Tuning an antibody against a DUF5071 domain-containing protein

The target, a DUF5071 domain-containing protein or one domain of it: MDIKKLIPKHKDDQEVIAGLKKLSFEQLEPIIPELLVWLQDANWPIARPVADILKPFADRIVPEIIKILKTNDGEWKRRILMSLARSTTDPLLLNEIERIAKFPSRDEIEDEVNLEAIAILNGEYK

The starting antibody Fv: VH: QVQLVQSGAEVKKPGASVKVSCKASGYGLIRLIIHWVRQAPGQGLEWMGYINRQKGKAKYNEKFKGKATMTSDTSASTAYMELSSLRSDDTAVYYCARSDVYDDSEFYWGQGTTVTVSS VL: DIVMTQSPSTLSASVGDRVTITCKASQSFSYNLAWYQQKPGKAPKLLISDTSTLESGVPSRFSGSGSGTEFTLTISSLQPDDFATYFCQQSNSNLTTFGQGTKLEIK

Co-folded model of the target and the binder:
Amino acid sequence: MDIKKLIPKHKDDQEVIAGLKKLSFEQLEPIIPELLVWLQDANWPIARPVADILKPFADRIVPEIIKILKTNDGEWKRRILMSLARSTTDPLLLNEIERIAKFPSRDEIEDEVNLEAIAILNGEYK
Amino acid sequence: QVQLVQSGAEVKKPGASVKVSCKASGYGLIRLIIHWVRQAPGQGLEWMGYINRQKGKAKYNEKFKGKATMTSDTSASTAYMELSSLRSDDTAVYYCARSDVYDDSEFYWGQGTTVTVSS
Amino acid sequence: DIVMTQSPSTLSASVGDRVTITCKASQSFSYNLAWYQQKPGKAPKLLISDTSTLESGVPSRFSGSGSGTEFTLTISSLQPDDFATYFCQQSNSNLTTFGQGTKLEIK
Repeated sequence: MDIKKLIPKHKDDQEVIAGLKKLSFEQLEPIIPELLVWLQDANWPIARPVADILKPFADRIVPEIIKILKTNDGEWKRRILMSLARSTTDPLLLNEIERIAKFPSRDEIEDEVNLEAIAILNGEYK
Repeated sequence: QVQLVQSGAEVKKPGASVKVSCKASGYGLIRLIIHWVRQAPGQGLEWMGYINRQKGKAKYNEKFKGKATMTSDTSASTAYMELSSLRSDDTAVYYCARSDVYDDSEFYWGQGTTVTVSS
Repeated sequence: DIVMTQSPSTLSASVGDRVTITCKASQSFSYNLAWYQQKPGKAPKLLISDTSTLESGVPSRFSGSGSGTEFTLTISSLQPDDFATYFCQQSNSNLTTFGQGTKLEIK
């Protein structure tokens, strides 16, 4: 199976979703970085379906999530926390969420990433 | 890999404008950041700003705000940089360069576009 | 604003020499530092990313090191193809900044 063909090609590419839903984590793993790109903007129609596919595996992709949390894209960071981090038990991800809550960068303040981090730490999504 | 091909050289008079194109081709286009960098004759590299191709959002070096306008056409896989109110000291080679949304420090460069502004 | 200062501005050397180019940052923070080679009339070419990671296809005689505010590019045994201008780049801020360049010339 050519897994790269299941990477969404544009913001409205709903046709690949059924194929992605059938994949195990091991099959998804090579394209996780590309799938995460589609979470950059909540208004993209593909964003929620892709987030739903990734959510069960969120604590298995913590290194990729942390790479995003270290960028300057506050919108992407907020979207990642909202979609993938609200139920996390991973100690490294919780440590980064705590950093965002206590010592947010400028983009994290501007896009309210720190507020999402605080909500997660306060147990607001439990 | 992603390849960048820029539009050809331009000769302009002071007061005119110029629009340089940068066409991307290859794999991984959804992750592209396109930077613009200027190099005046005999000078170093000066970062002008970037555009996130997928989001259509640009960020400018403050020095170039109001002078440069960066846009993208995702259907054509092409980024543009427009310079307005050209002066002779805008004579330079203008490069586009790509980086990745995950890491904006590793630049891979187009071939450059020479813009000459002379009366 | 972070200023990147390279030294020397010009370096004369012979084939076979070991050369070192230094790049200093005006502020001490974690930096993603890269090195580029540029030949006359050509676009810059990425040599090293993340201070010390050699780009694929770059000869092993090139190496990078450094931390804090001081970073170096080393060419262990200079070849004729290495005479060019070298730039460092930092990108750990909202701005990308280049060093002013080091021209490596035949002695």

The site is largely helical, with a hydrophobic surface formed by target Pro33, Val37, Trp38, Trp44, Ile68 and Trp76, alongside acidic Glu34, Asp73 and Glu75. The starting antibody meets it mainly through its heavy-chain CDR loops. Numbering is sequential along each chain, and antibody residues are labelled heavy-chain or light-chain. All structures and outcomes here are computed predictions, untested in the lab.

Each round makes one substitution in the parent sequence, the best design so far.

1. What happens on changing heavy-chain Gln54 to Leu, in CDR-H2? Result: The design ranks higher and becomes the parent sequence. Both side chains lie against target Trp38 and Trp44, but nonpolar leucine probably suits those rings better than a polar amide does. The gain comes despite heavy-chain Arg31 losing contact with target Val37.

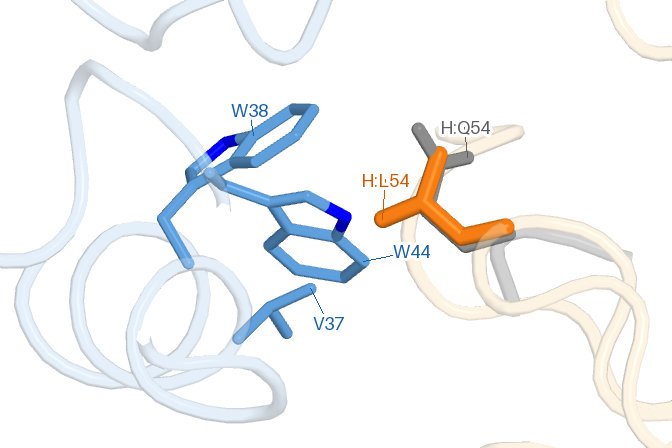
Heavy-chain Gln54 (gray) to Leu (orange), with target Val37, Trp38 and Trp44 (blue). Here and below, any dashes link polar atoms that lie close in one sampled model; the text follows the consensus of the predictions, so the two can differ.

2. How does heavy-chain Tyr102 to Phe fare in CDR-H3? Result: The ranking is about level, so tyrosine stays. Removing the hydroxyl costs a hydrogen bond to the backbone of target Pro33. The ring still meets target Pro33, Ile68 and Trp76, and trades Lys67 for Leu36, so gains and losses may cancel.

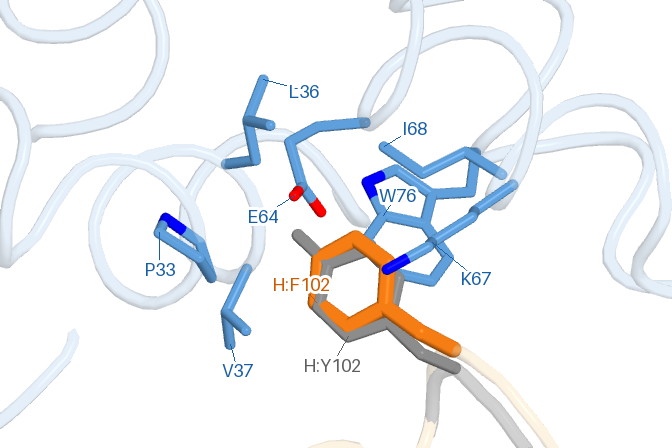
Heavy-chain Tyr102 to Phe, with target Pro33, Leu36, Lys67, Ile68 and Trp76.

3. What about its neighbor, heavy-chain Val101 to Phe? Result: Predicted binding is weaker. Valine rests on target Trp76, while phenylalanine also reaches target Val37 and Gln40. The extra contact does not explain the drop, though the larger ring may fit awkwardly.

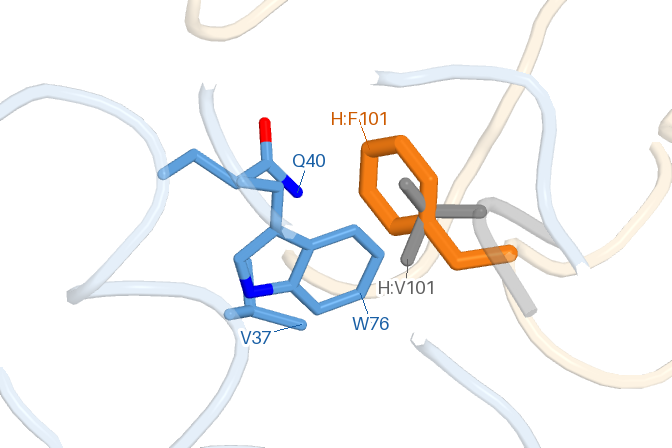
Heavy-chain Val101 to Phe, with target Val37, Gln40 and Trp76.

4. What does light-chain Asn94 to Leu do in CDR-L3? Result: Little changes in the ranking, and asparagine remains. It only grazes target Asn72 and Arg106, and leucine grazes Asn72 alone, suggesting little at stake for either side chain.

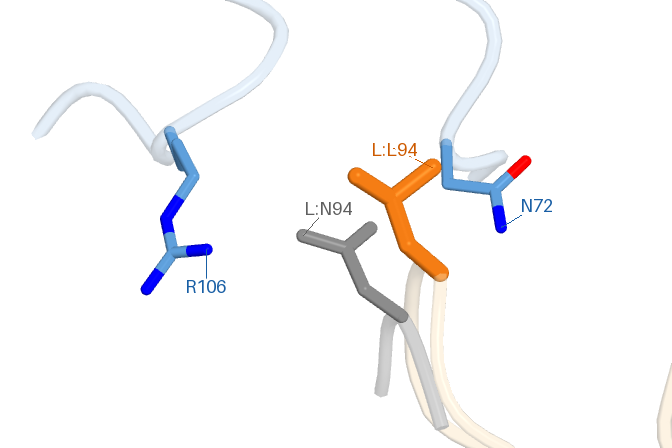
Light-chain Asn94 to Leu, with target Asn72 and Arg106.

5. And light-chain Leu95 to Pro, in the same loop? Result: Predicted binding is stronger, and proline is carried forward. Leucine has no lasting target contact, and proline merely brushes target Arg106. Elsewhere, salt bridges form from heavy-chain Lys59 to target Asp111 and from light-chain Asp1 to target Arg106, while heavy-chain Arg31 regains target Val37. Proline restricts the backbone, so it may help by shaping the loop.

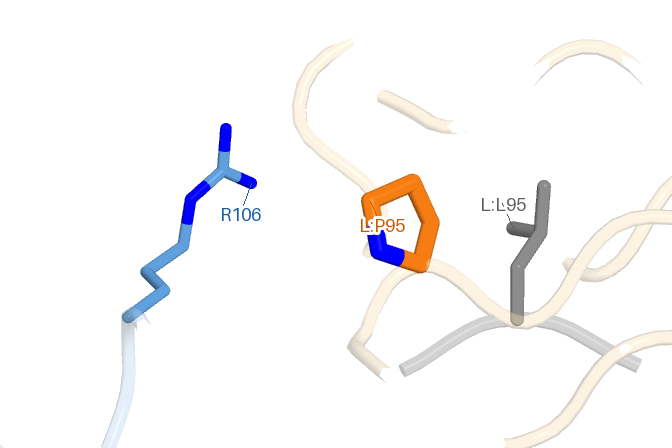
Light-chain Leu95 to Pro, with target Arg106.

6. What follows from heavy-chain Leu54 to Lys? Result: The design ranks far lower. Leucine sits against target Trp38 and Trp44, whereas the lysine variant cannot be placed on the target reliably. A charge is plausibly unwelcome on this aromatic patch, but there are no trustworthy new contacts to inspect.

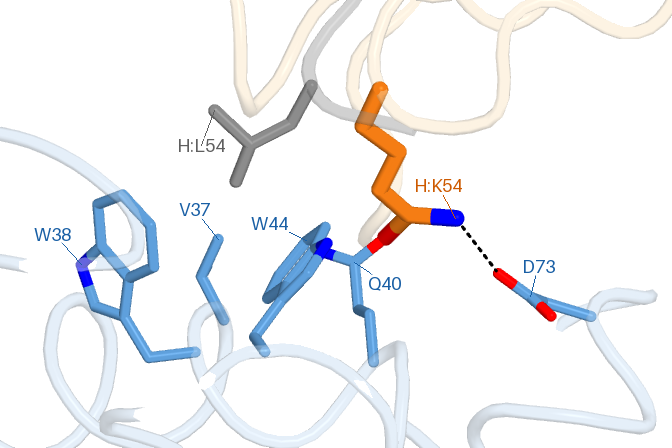
Heavy-chain Leu54 to Lys, with target Trp38, Gln40 and Trp44.

7. How does heavy-chain Arg31 to Lys fare in CDR-H1? Result: It ranks lower. Lysine keeps arginine's salt bridge to target Glu34 and its contact with Val37, although heavy-chain Lys59 loses its bridge to target Asp111. The local contacts offer no clear explanation, but positive charge alone seems insufficient.

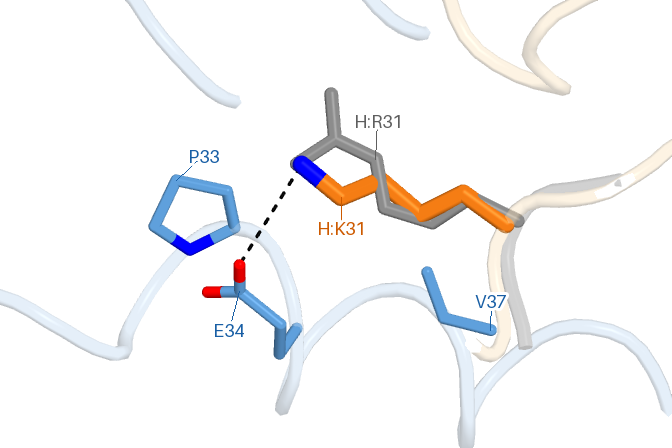
Heavy-chain Arg31 to Lys, with target Pro33, Glu34 and Val37.

8. What does light-chain Tyr31 to Ser do in CDR-L1? Result: Predicted binding is about the same, and the parent sequence stands. Tyrosine hydrogen-bonds to target Lys70, while serine finds no consistent partner. That bond apparently contributes little.

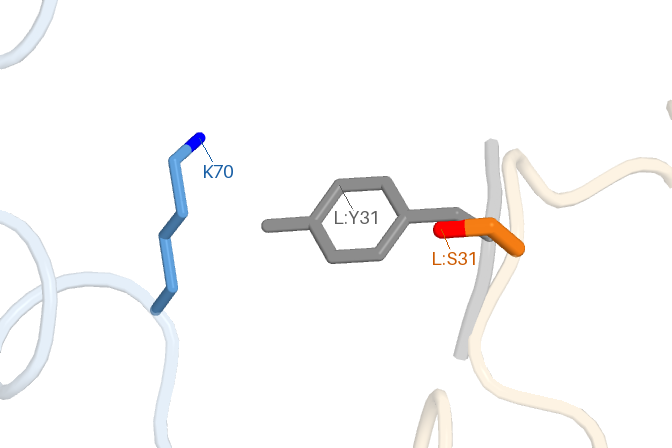
Light-chain Tyr31 to Ser, with target Lys70.

9. What about heavy-chain Arg31 to Gln? Result: Predicted binding is far weaker. Neutral glutamine loses both the salt bridge to target Glu34 and the contact with Val37. The loop's contacts also shift: heavy-chain Ile30 leaves target Val37, and heavy-chain Leu29 meets target Glu34, Val37 and Trp38. Set beside lysine's smaller penalty, this suggests that both charge and arginine's shape matter.

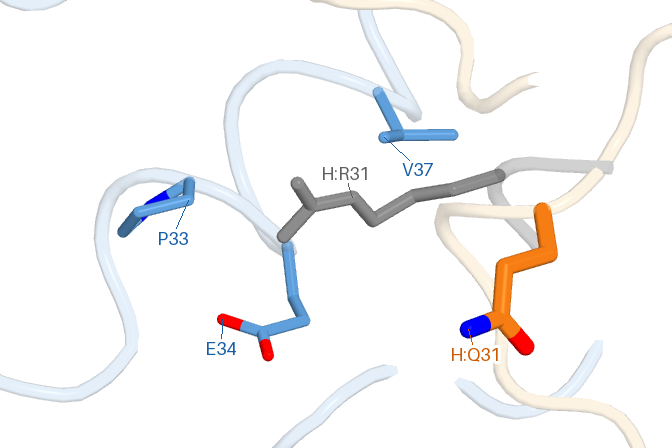
Heavy-chain Arg31 to Gln, with target Pro33, Glu34 and Val37.

10. What comes of heavy-chain Ile30 to Thr, also in CDR-H1? Result: The ranking holds roughly steady, and isoleucine stays. It nestles against target Glu34, Val37 and Trp38, whereas the smaller, more polar threonine only skims Glu34 and Val37. That packing may be dispensable, or offset by a new contact between heavy-chain Asp104 and target Thr71.

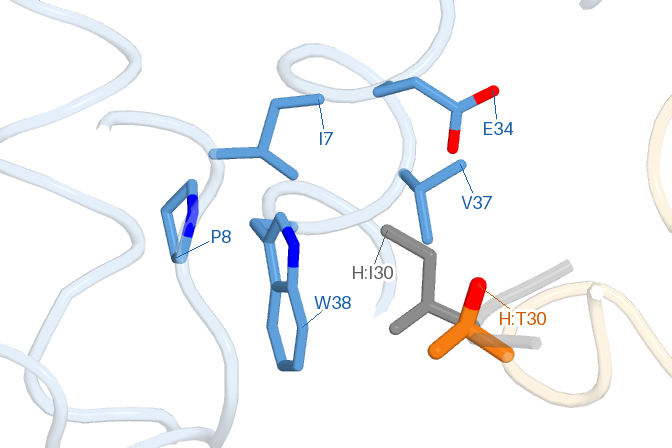
Heavy-chain Ile30 to Thr, with target Glu34, Val37 and Trp38.

11. How does heavy-chain Lys55 to Asp fare in CDR-H2? Result: It ranks much lower. Lysine lies along target Gln40 and Trp44 and forms salt bridges with Asp73 and Glu75. Aspartate keeps the Trp44 contact but loses those bridges and sits near target Asp41, where repulsion is likely. A new bridge from heavy-chain Lys57 to Asp41 does not rescue the design.

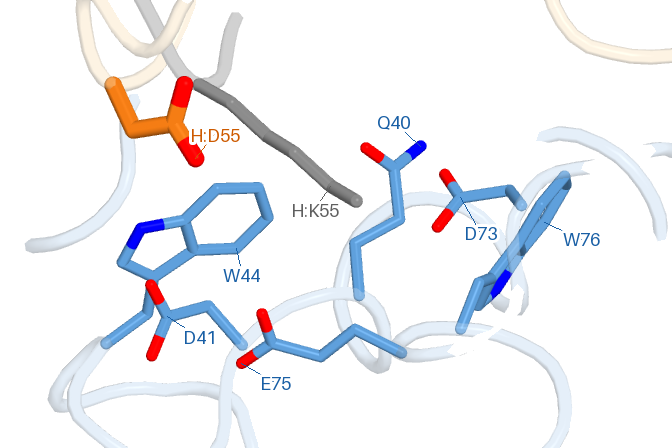
Heavy-chain Lys55 to Asp, with target Asp41, Trp44, Asp73 and Glu75.

12. What does heavy-chain Tyr102 to Phe do in the current parent sequence? Result: This time it ranks higher and is kept. The hydrogen bond to target Pro33 again disappears, but the ring now adds target Leu36 without giving up Lys67. Heavy-chain Asp104 gains target Thr71, while heavy-chain Lys59 loses its bridge to target Asp111. Only light-chain Pro95 distinguishes this background from round 2, so it may alter how the ring settles into this largely hydrophobic spot.

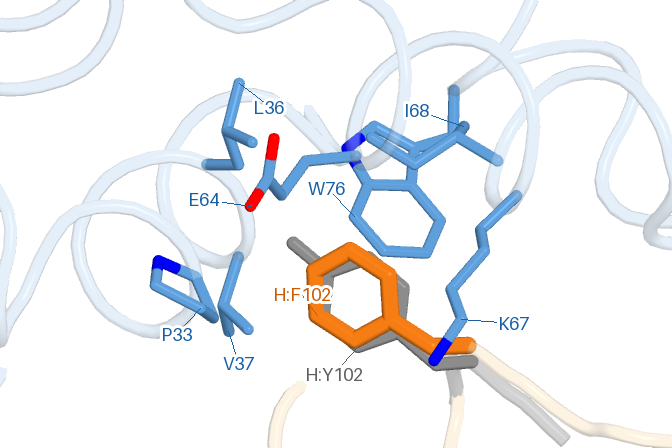
Heavy-chain Tyr102 to Phe, with target Pro33, Leu36, Lys67, Ile68 and Trp76.

13. What about light-chain Asn92 to Phe, in CDR-L3? Result: Stronger predicted binding makes this the new parent sequence. Asparagine only brushes target Asn72 and Ser105. Phenylalanine rests against Ser105, and its backbone hydrogen-bonds to Asn72, replacing a bond from light-chain Ser91. Light-chain Ser93 also gains a hydrogen bond to the backbone of target Arg106. The ring may help seat the whole loop.

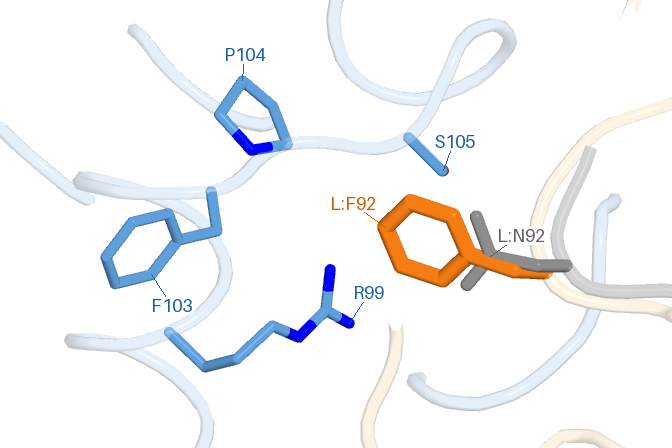
Light-chain Asn92 to Phe, with target Arg99, Phe103, Pro104 and Ser105.

14. What follows from light-chain Phe92 to Glu? Result: The variant ranks far lower. Glutamate loses target Ser105 and scarcely reaches Asn72. Heavy-chain Phe102 and Asp103 also let go of target Lys67, and heavy-chain Asp104 of target Thr71, suggesting that exchanging the ring for a charge disturbs the wider fit.

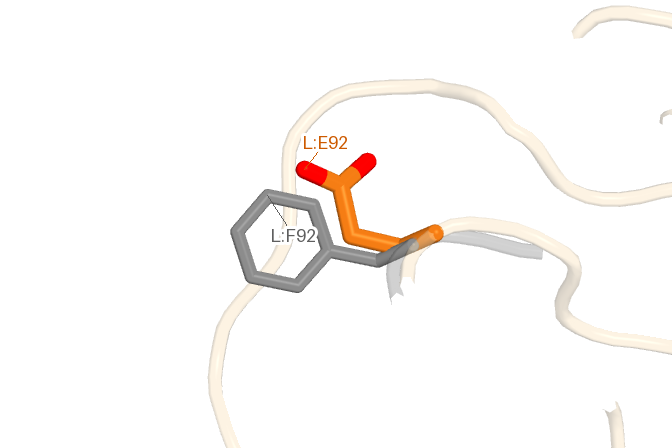
Light-chain Phe92 to Glu, with the old binder overlaid on the new pose and no target residue near enough to draw.

15. How does light-chain Tyr31 to Thr fare? Result: Predicted binding is essentially unchanged, so tyrosine stays. Its ring leans on target Lys70, which threonine hardly reaches. As with serine in round 8, the large side chain appears optional.

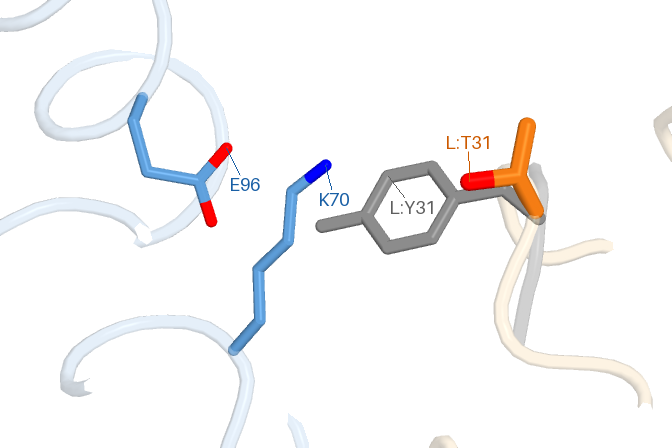
Light-chain Tyr31 to Thr, with target Lys70 and Glu96.

16. What comes of light-chain Phe92 to Ser? Result: Predicted binding is much weaker. Contact with target Ser105 vanishes, the hydrogen bond to target Asn72 reverts to light-chain Ser91, and light-chain Ser93 loses target Arg106. Heavy-chain Phe102 and Asp103 again release target Lys67. Since serine is neutral, the missing ring is a likelier common cause than glutamate's charge.

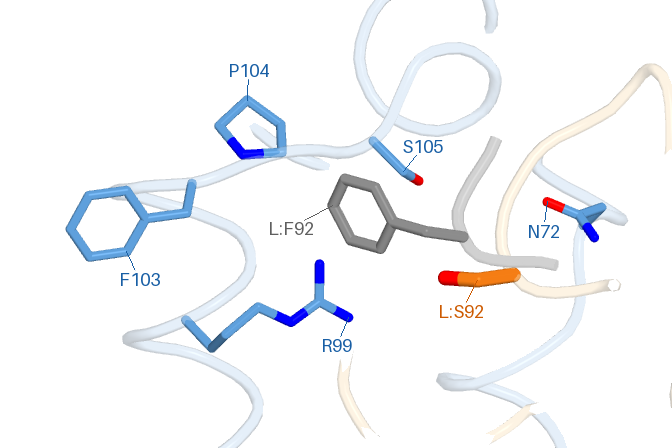
Light-chain Phe92 to Ser, with target Asn72, Phe103, Pro104 and Ser105.

17. What does light-chain Pro95 to Gln do? Result: The design ranks far lower. Proline's faint contact with target Arg106 goes, as do CDR-H3 contacts with target Lys67 and Thr71. Neither glutamine nor the original leucine engages the target steadily, which fits an indirect, loop-shaping role for proline.

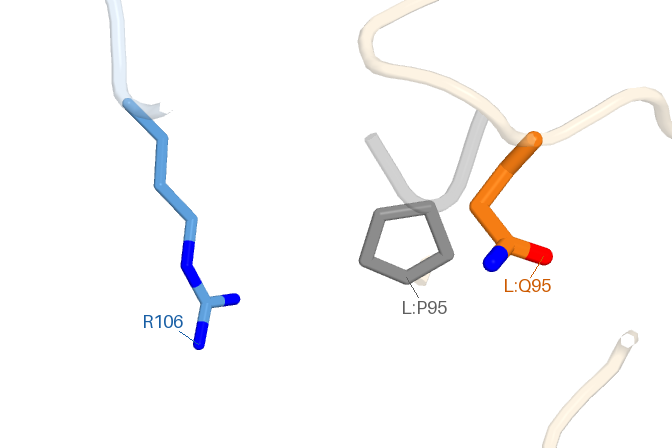
Light-chain Pro95 to Gln, with target Arg106.

The best design comes from round 13 and ranks far higher than the start, with a confidently modelled interface. It combines heavy-chain Gln54 to Leu and Tyr102 to Phe with light-chain Leu95 to Pro and Asn92 to Phe.

Its sequence: VH: QVQLVQSGAEVKKPGASVKVSCKASGYGLIRLIIHWVRQAPGQGLEWMGYINRLKGKAKYNEKFKGKATMTSDTSASTAYMELSSLRSDDTAVYYCARSDVFDDSEFYWGQGTTVTVSS VL: DIVMTQSPSTLSASVGDRVTITCKASQSFSYNLAWYQQKPGKAPKLLISDTSTLESGVPSRFSGSGSGTEFTLTISSLQPDDFATYFCQQSFSNPTTFGQGTKLEIK

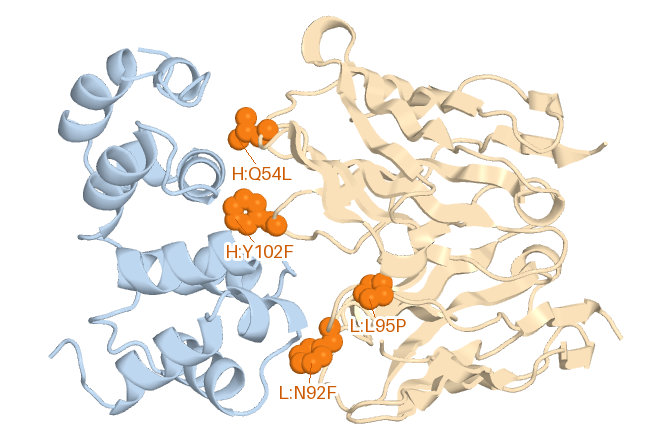
The final complex, with the target pale blue, the antibody pale orange and the substituted side chains as orange spheres.

For this target, the predictions favor hydrophobic packing flanked by positive charge. Heavy-chain Leu54 suits target Trp38 and Trp44, and compact heavy-chain Val101 suits target Trp76. Heavy-chain Phe102 covers the surface around target Pro33, Leu36 and Ile68, though it beats tyrosine only once light-chain Pro95 is present. Heavy-chain Arg31 and Lys55 pair with target Glu34 and Asp73, respectively. In CDR-L3, the preference is for an aromatic ring at light-chain 92, beside target Ser105, and proline at light-chain 95.

The same predictions argue against lysine at heavy-chain 54, an acid at heavy-chain 55, a bulky ring at heavy-chain 101, and giving up heavy-chain Arg31 or light-chain Phe92 or Pro95. Heavy-chain 30 and light-chain 31 and 94 tolerate the substitutions tried, so a visible contact alone is a poor guide to which residues matter.